The target is a hydrogenase maturation protease from Gammaproteobacteria. Its binding site is mostly helical, with a hydrophobic stretch bordered by charged side chains and loops.

Target sequence: MARRVFCFGNSLHGDDGVGPRIAEELRQLRLPKDIQVMELPHALELTRLLEGCVEAVLVDALCCENGFVGHVSVHGAEAVLQTGMNGRISHEADLRFALQSARAEWGSLPPIKVVTVTIAAIEVFKIGLSPAVEGAIPLAVAKIASLLRLGDSQ

The starting design is a three-helix minibinder of 65 residues: SPAEIIIRELFEVLDELSDRELRLVYAVARRKRAMEGLAPGVEMIVREGMEHIETLLRERKRARQ

Structure prediction before any mutation:
């Protein structure tokens, strides 16, 4: 029984590397043994990897041309499943397909939260995060730690 | 400013974290602070976050005595 954090994006494409960077930070922490941090190059792998999860956190960039770059938001699975019109999550269509496929395969989904970091654009073949996105990483980690209840506080 | 907004949201989350969770976030912030070339806004977020965590942990320790 595993709690999984799935981080999406590409470190070679500027701020689209925020997911992989968050994965790197989380892996350097002493996390409970039931938590697995995974970087996924493709959302199609998500369907298979949701099997056996007791809960999941999906981490991705949110592309918003006029948005507050570096803003960290938490969404339910409905932000992916039902609302293509409100979301510009970088991998939204692929994530939606993967979640729909998992639900069809197993009849239900585990509890899912989606953590997004707002970016302005994806910059192909740029290594490194913008300052605003870099500054958001502690907040993103704080929100993930809270969602996973890493401290046993009740 | 963007940094101030991020700091305010960060403090709200930090206030709700357990001591163990605070120490995890502190480790991330410390690693970032040790990096060279941080933009002033990033440096401020990291510094303010670490100071807030230190204050929370100190106050919680005193409250248990």
């Amino acid at each position: 029984m595993a709690r999984r954090v799935f981080c999406f994006g590409n470190s070679l494409h500027g701020d689209d590397g925020v997911g992989p960077r968050i994965a790197e930070e989380l892996r350097q922490l002493r996390l409970p043994k039931d938590i697995q941090v995974m970087e996924l190059p493709h959302a199609l792998e998500l369907t298979r990897l949701l099997e056996g999860c007791v809960e999941a956190v999906l981490v991705d960039a949110l592309c918003c041309e006029n948005g507050f770059v570096g803003h960290v938001s938490v969404h339910g699975a409905e932000a992916v499943l039902q609302t293509g019109m409100n979301g510009r999550i970088s991998h939204e269509a692929d994530l939606r397909f993967a979640l729909q496929s998992a639900r069809a395969e197993w009849g239900s989904l585990p509890p899912i939260k989606v953590v997004t970091v707002t970016i302005a654009a994806i910059e192909v073949f740029k290594i490194g995060l913008s300052p605003a996105v870099e500054g958001a990483i502690p907040l993103a980690v704080a929100k993930i730690a809270s969602l996973l209840r890493l401290g046993d506080s009740q | 400013s963007p940094a101030e907004i991020i700091i305010r949201e960060l403090f709200e989350v930090l206030d709700e974290l357990s001591d163990r969770e605070l120490r995890l976030v502190y480790a991330v912030a410390r690693r970032k602070r040790a990096m060279e070339g941080l933009a002033p806004g990033v440096e401020m977020i990291v510094r303010e976050g670490m100071e807030h965590i230190e204050t929370l942990l100190r106050e919680r320790k005193r409250a248990r005595q």

All structures here, and all verdicts on whether binding rises, falls or holds, are computed rather than measured. Each variant is made from the best design so far, called the parent, and mutations always refer to the binder.

## I7V+R20G

Binder Ile7 has no steady target contact, while Arg20 hydrogen-bonds to the backbone of target Leu150. Is I7V+R20G an upgrade?

Yes, a predicted upgrade, and it becomes the parent. Val7 also lacks steady contact, Gly20 only grazes target Gly151, and binder Glu21 gains packing against target Arg149. Removing arginine may let this region settle, but neither mutation is tested alone.

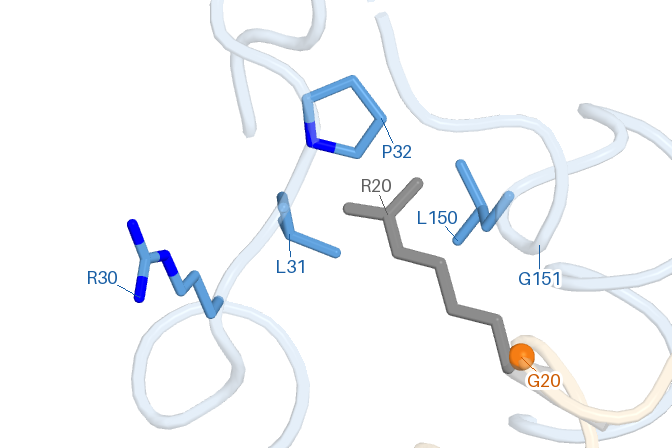
R20G near target Leu150 and Gly151, with the old side chain gray, the new one orange and target residues blue. Only one of the repeated predictions is pictured each time, with dashes for its possible hydrogen bonds; some don't hold up in repeat predictions, and the text doesn't count them.

## G20R+V42N

Binder Gly20 grazes target Gly151, and Val42 rests against target Pro131, Glu134 and Gly135. Does G20R+V42N leave binding increased, decreased or unchanged?

Sharply decreased, in the prediction. No reliable bound arrangement emerges, so contacts cannot apportion the blame.

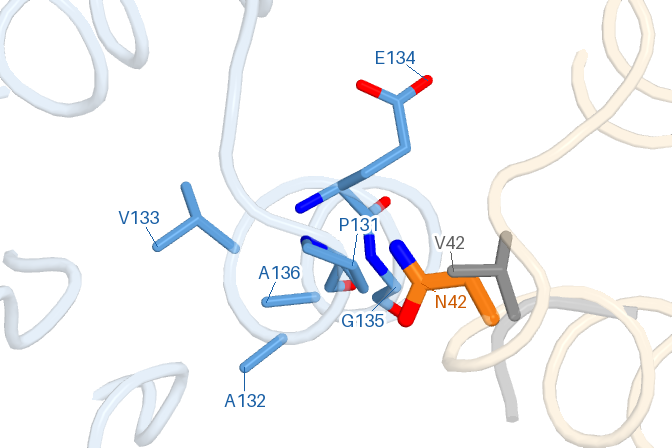
V42N, overlaid on the parent's pose, near target Pro131, Glu134 and Gly135.

## S18N+V42N

Binder Ser18, in a loop, skims target Gly151, while Val42 meets the target's Pro131 patch. Is it correct that S18N+V42N outperforms the parent?

Incorrect; it is predicted to underperform badly, with no dependable placement. Suspicion falls on the recurring Asn42.

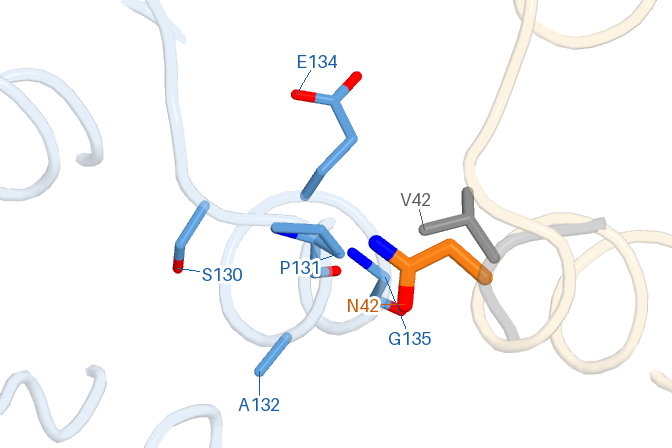
V42N, overlaid on the parent's pose, beside target Pro131, Ala132 and Gly135.

## M35W+V42N

Binder Met35 lightly touches target Arg21 and Glu134, the latter shared with binder Val42. How would binding shift with M35W+V42N?

It is expected to weaken greatly, and the pose is uncertain. All three Asn42 variants fare poorly, suggesting that this spot prefers valine's compact, branched shape, although V42N is never isolated.

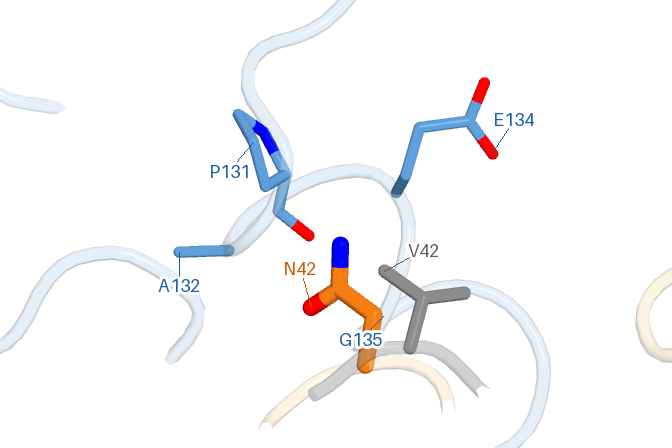
V42N near target Pro131, Glu134 and Gly135.

## E21D

Glu21, on the binder's second helix, lies against target Ala145 and Arg149 and hydrogen-bonds to the backbones of target Leu150 and Gly151. Suppose E21D were introduced: what would happen?

Predicted binding weakens severely, leaving no trustworthy pose. Aspartate keeps the charge but is one carbon shorter, which may cost necessary reach in this particular parent.

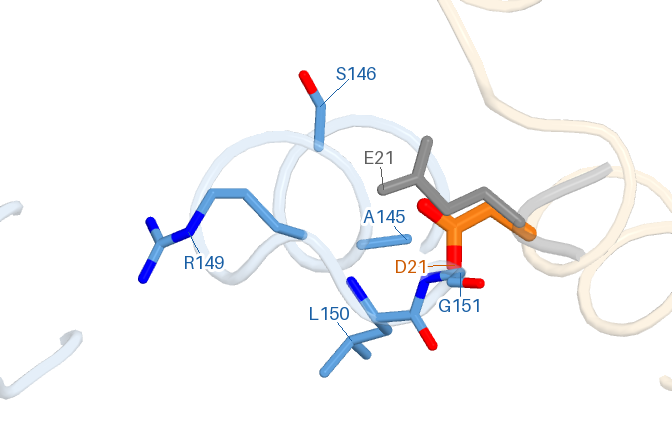
E21D, overlaid on the parent's pose, near target Ala145, Leu150 and Gly151.

## I5W+R31T

Binder Ile5 leans on target Phe68, while Arg31 forms a salt bridge with target Glu25 and a hydrogen bond with target Gln28. Is a colleague right that I5W+R31T binds more poorly than the parent?

Yes, far more poorly by computation. Without a credible pose, crowding by tryptophan and loss of the salt bridge both remain possible causes.

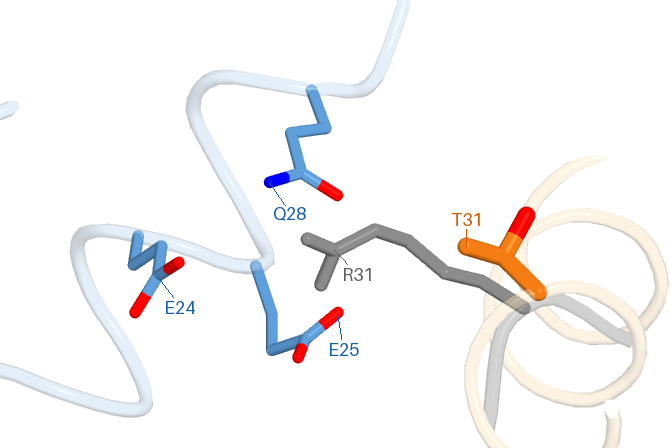
R31T, overlaid on the parent's pose, near target Glu25 and Gln28.

## E21D+K32R

Binder Glu21 holds the target's Leu150 loop. Binder Lys32 pairs with target Glu134 and touches Ile137 and Pro138, but sits near the target's positive Arg21. Is E21D+K32R an upgrade?

No, a large predicted downgrade, with no settled pose. E21D alone does similar damage, so this says little about arginine.

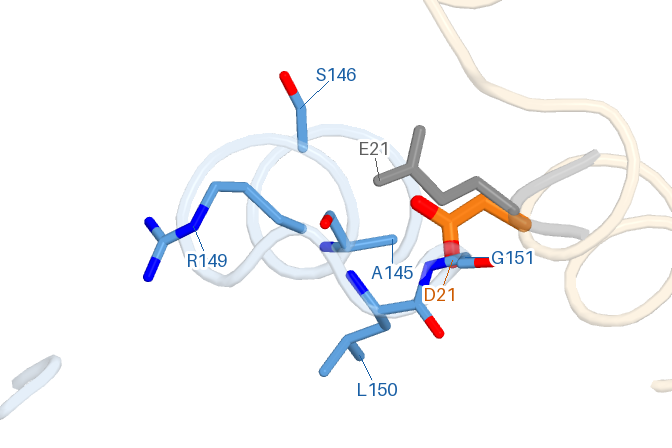
E21D, overlaid on the parent's pose, beside target Ala145, Arg149 and Leu150.

## K32F

Binder Lys32 makes a salt bridge with target Glu134. Would you class binding after K32F as increased, decreased or unchanged?

Greatly decreased, as modelled, and the binder cannot be placed reliably. Phenylalanine removes the repulsion with target Arg21, but its rigid, nonpolar ring probably suits this charged neighborhood poorly.

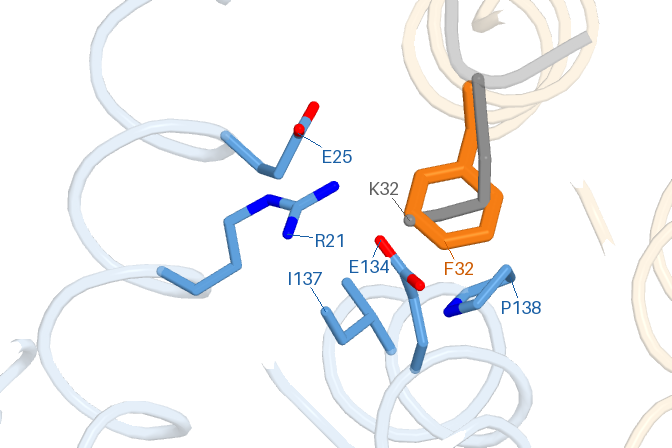
K32F among target Arg21, Glu134, Ile137 and Pro138.

## L17Y+R31K

Binder Leu17 nestles against target Ala142 and Ser146, and Arg31 engages target Glu25 and Gln28. Is it correct that L17Y+R31K beats the parent?

Incorrect; predicted binding falls far short, without a convincing pose. Tyrosine may be too large, or lysine may not reproduce arginine's hydrogen bonding.

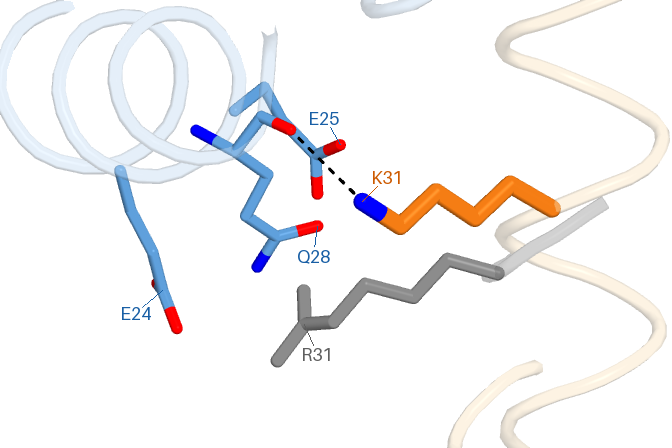
R31K near target Glu24, Glu25 and Gln28.

## F11K

Phe11, on the binder's first helix, makes no lasting target contact. How would binding shift with F11K?

It is predicted to strengthen greatly, and this variant becomes the parent. Lys11 makes no lasting contact either, and binder Arg31 loses its hydrogen bond to target Gln28, so contacts do not explain the gain. Lysine may favor the binder's own helical fold.

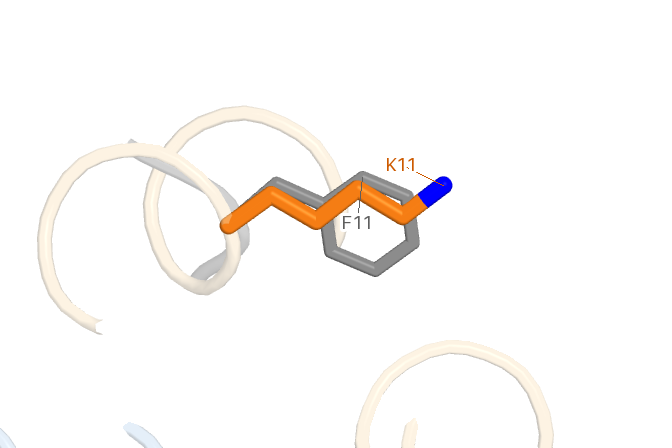
F11K, with no target residue close enough to draw.

## K32R

Binder Lys32 still touches target Glu134, Ile137 and Pro138. Suppose K32R were introduced alone: what would happen?

Little change is predicted, and the parent stays. Arg32 loses the packing but keeps both the salt bridge to target Glu134 and the proximity to target Arg21, so the charge balance is probably similar.

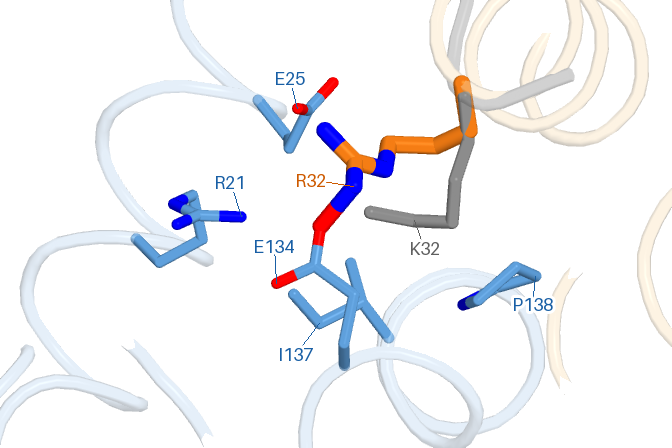
K32R near target Arg21 and Glu134.

## L10M+L17P

Binder Leu10 covers target Pro138 and Leu139, while Leu17 meets target Ala142 and Ser146. A colleague thinks L10M+L17P binds more poorly than the parent; do you agree?

Yes, the predicted loss is large, and no pose is dependable. Proline may distort the binder's loop, though methionine could also contribute.

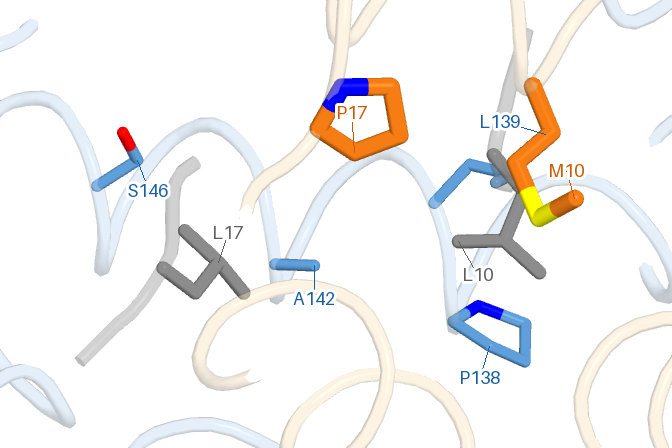
L10M+L17P near target Pro138, Leu139, Ala142 and Ser146.

## S18H+E21V

Binder Ser18 skims target Gly151, and Glu21 hydrogen-bonds to the backbone of target Leu150. Is S18H+E21V an upgrade?

No, a steep predicted downgrade with uncertain placement. Valine's side chain cannot hydrogen-bond, a plausible cause that cannot be separated from the added histidine.

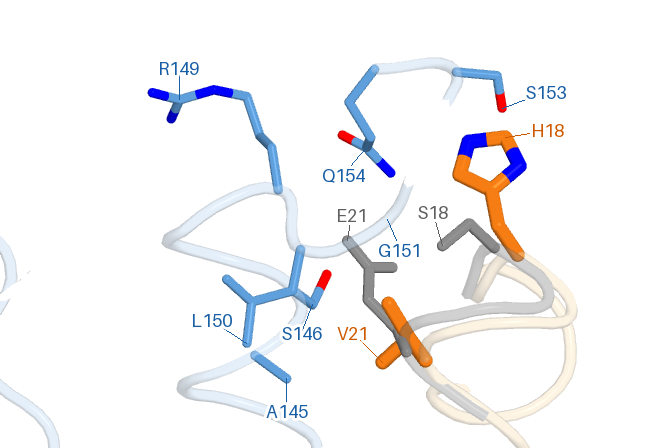
S18H+E21V near target Ala145, Leu150 and Gly151.

## P2W+L10I

Binder Pro2 touches target Phe68, and Leu10 spans target Pro138 and Leu139. Is binding increased, decreased or unchanged by P2W+L10I?

Heavily decreased, by prediction. Trp2 lies against target Pro131 and Ala132 instead, and Ile10 retains only target Leu139. Together they may displace the first helix.

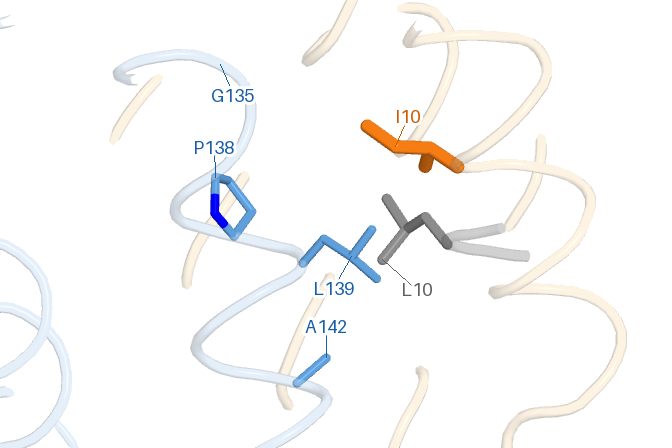
L10I near target Pro138 and Leu139.

## E21D+K32Q

Binder Glu21 bonds to target Leu150 but lies near the target's negative Asp152. Binder Lys32 pairs with target Glu134 near the target's positive Arg21. Is it correct that E21D+K32Q outperforms the parent?

Correct; predicted binding improves, and both mutations carry forward. Asp21 touches target Ala145 and hydrogen-bonds to the backbone of target Gly151. Gln32 hydrogen-bonds to the side chain and backbone of target Glu134 while keeping lysine's packing. Binder Leu24, Val25 and Met35 gain contacts with target Gly151, Val141 and Glu134, respectively.

Relief of like-charge repulsion may explain the gain. Since E21D hurts an earlier parent, its effect seems to depend on context, perhaps on binder Lys11 or Gln32.

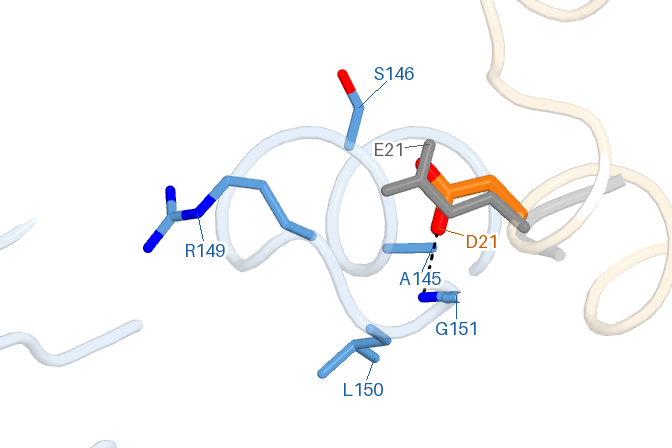
E21D near target Ala145 and Gly151.

## G20S+V42T

Binder Gly20 grazes target Gly151, and Val42 sits against target Pro131, Glu134 and Gly135. How would binding shift with G20S+V42T?

It is not expected to shift, so the parent stays. Ser20 and Thr42 hydrogen-bond to the backbones of target Gly151 and Pro131, respectively, but binder Asp21 now lies near target Asp152. Threonine's valine-like shape may explain why it is tolerated.

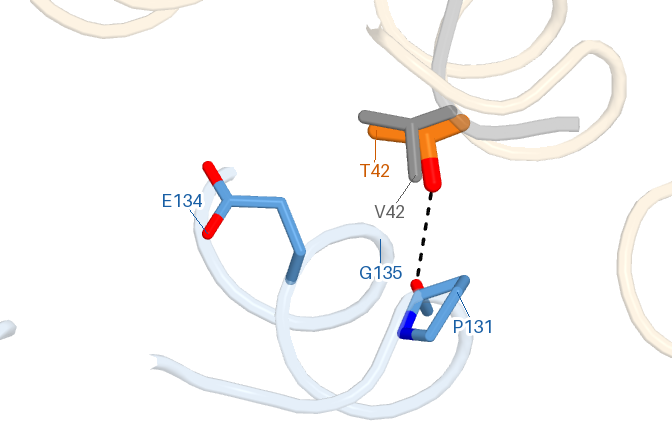
V42T near target Pro131, Glu134 and Gly135.

## L24Y

Binder Leu24 contacts target Leu29, Leu150 and Gly151. Suppose L24Y were introduced: what would follow?

Hardly any predicted change, and leucine stays. Tyr24 keeps those contacts, reaches target Leu31, and hydrogen-bonds to target Gln154 and the backbone of target Arg30. Such bonds may merely replace bonds to water.

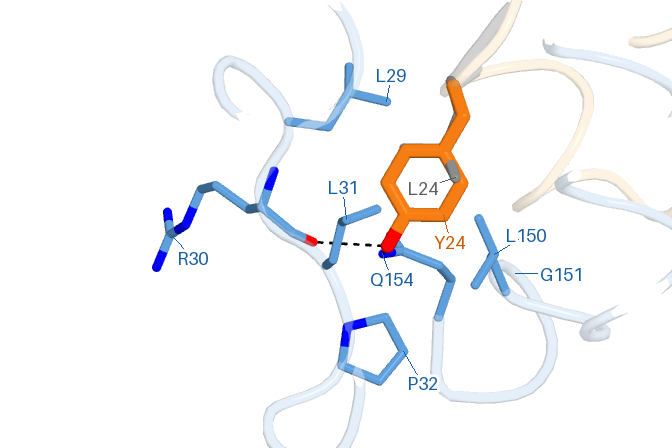
L24Y near target Leu29, Arg30, Leu150 and Gln154.

## D21T+Q32W

Binder Asp21 and Gln32 hydrogen-bond to target Gly151 and Glu134, respectively. Is a colleague right to expect poorer binding from D21T+Q32W?

Yes, much poorer in the model. Thr21 bonds to target Leu150 and Asp152, and Trp32 to target Glu25, but binder Leu10, Leu17 and Leu24 lose contact with target Pro138, Ala142 and Leu29, respectively. Tryptophan's bulk may pry the hydrophobic surfaces apart, though threonine could share responsibility.

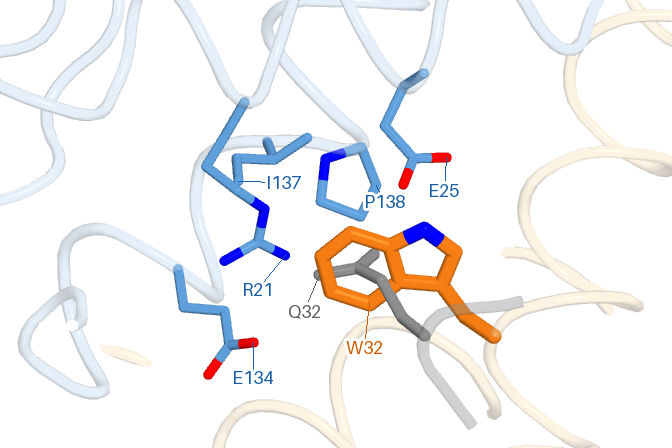
Q32W among target Glu25, Glu134, Ile137 and Pro138.

## M35V

Met35, in a binder loop, rests on target Glu134. Is M35V an upgrade?

No, more of a predicted sidegrade, and it is not kept. Val35 has no steady target contact, suggesting that methionine's contact adds little.

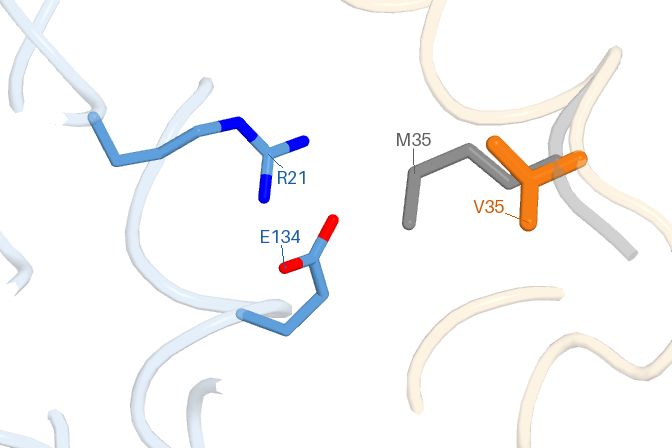
M35V near target Arg21 and Glu134.

## What the predictions favor

The best design carries I7V+F11K+R20G+E21D+K32Q and is predicted to bind far better than the start: SPAEIIVRELKEVLDELSDGDLRLVYAVARRQRAMEGLAPGVEMIVREGMEHIETLLRERKRARQ

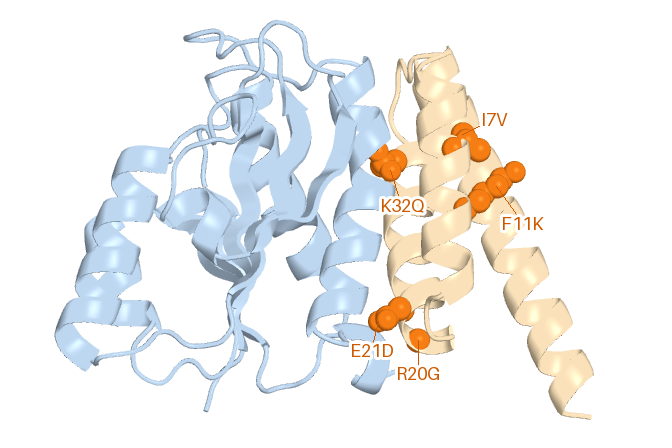
The final complex, with the target pale blue, the binder pale orange and side chains that differ from the start as orange spheres.

The predictions favor a binding face of moderately sized aliphatic side chains. Binder Leu10, Val13, Leu17 and Val25 line the target helix from Pro138 to Ser146, while binder Leu24 and Val28 cover target Leu29. Binder Pro2, Ile5 and Ile6 meet target Phe68, and binder Ala39, Val42 and Ile45 meet the target's Pro131 to Gly135 patch. Position 42 appears to want a small branched residue such as valine or threonine.

Around this face, the favored binder has Arg31 opposite target Glu25, and Asp21 together with Gln32, which hydrogen-bond without close like charges. Away from the interface, lysine is strongly preferred to phenylalanine at binder position 11.

The predictions discourage aromatics at binder position 32 and, on the evidence of paired mutations only, Asn42, Val21, and proline or tyrosine at 17. Extra hydrogen bonds alone promise no gain, especially when hydrophobic packing is lost.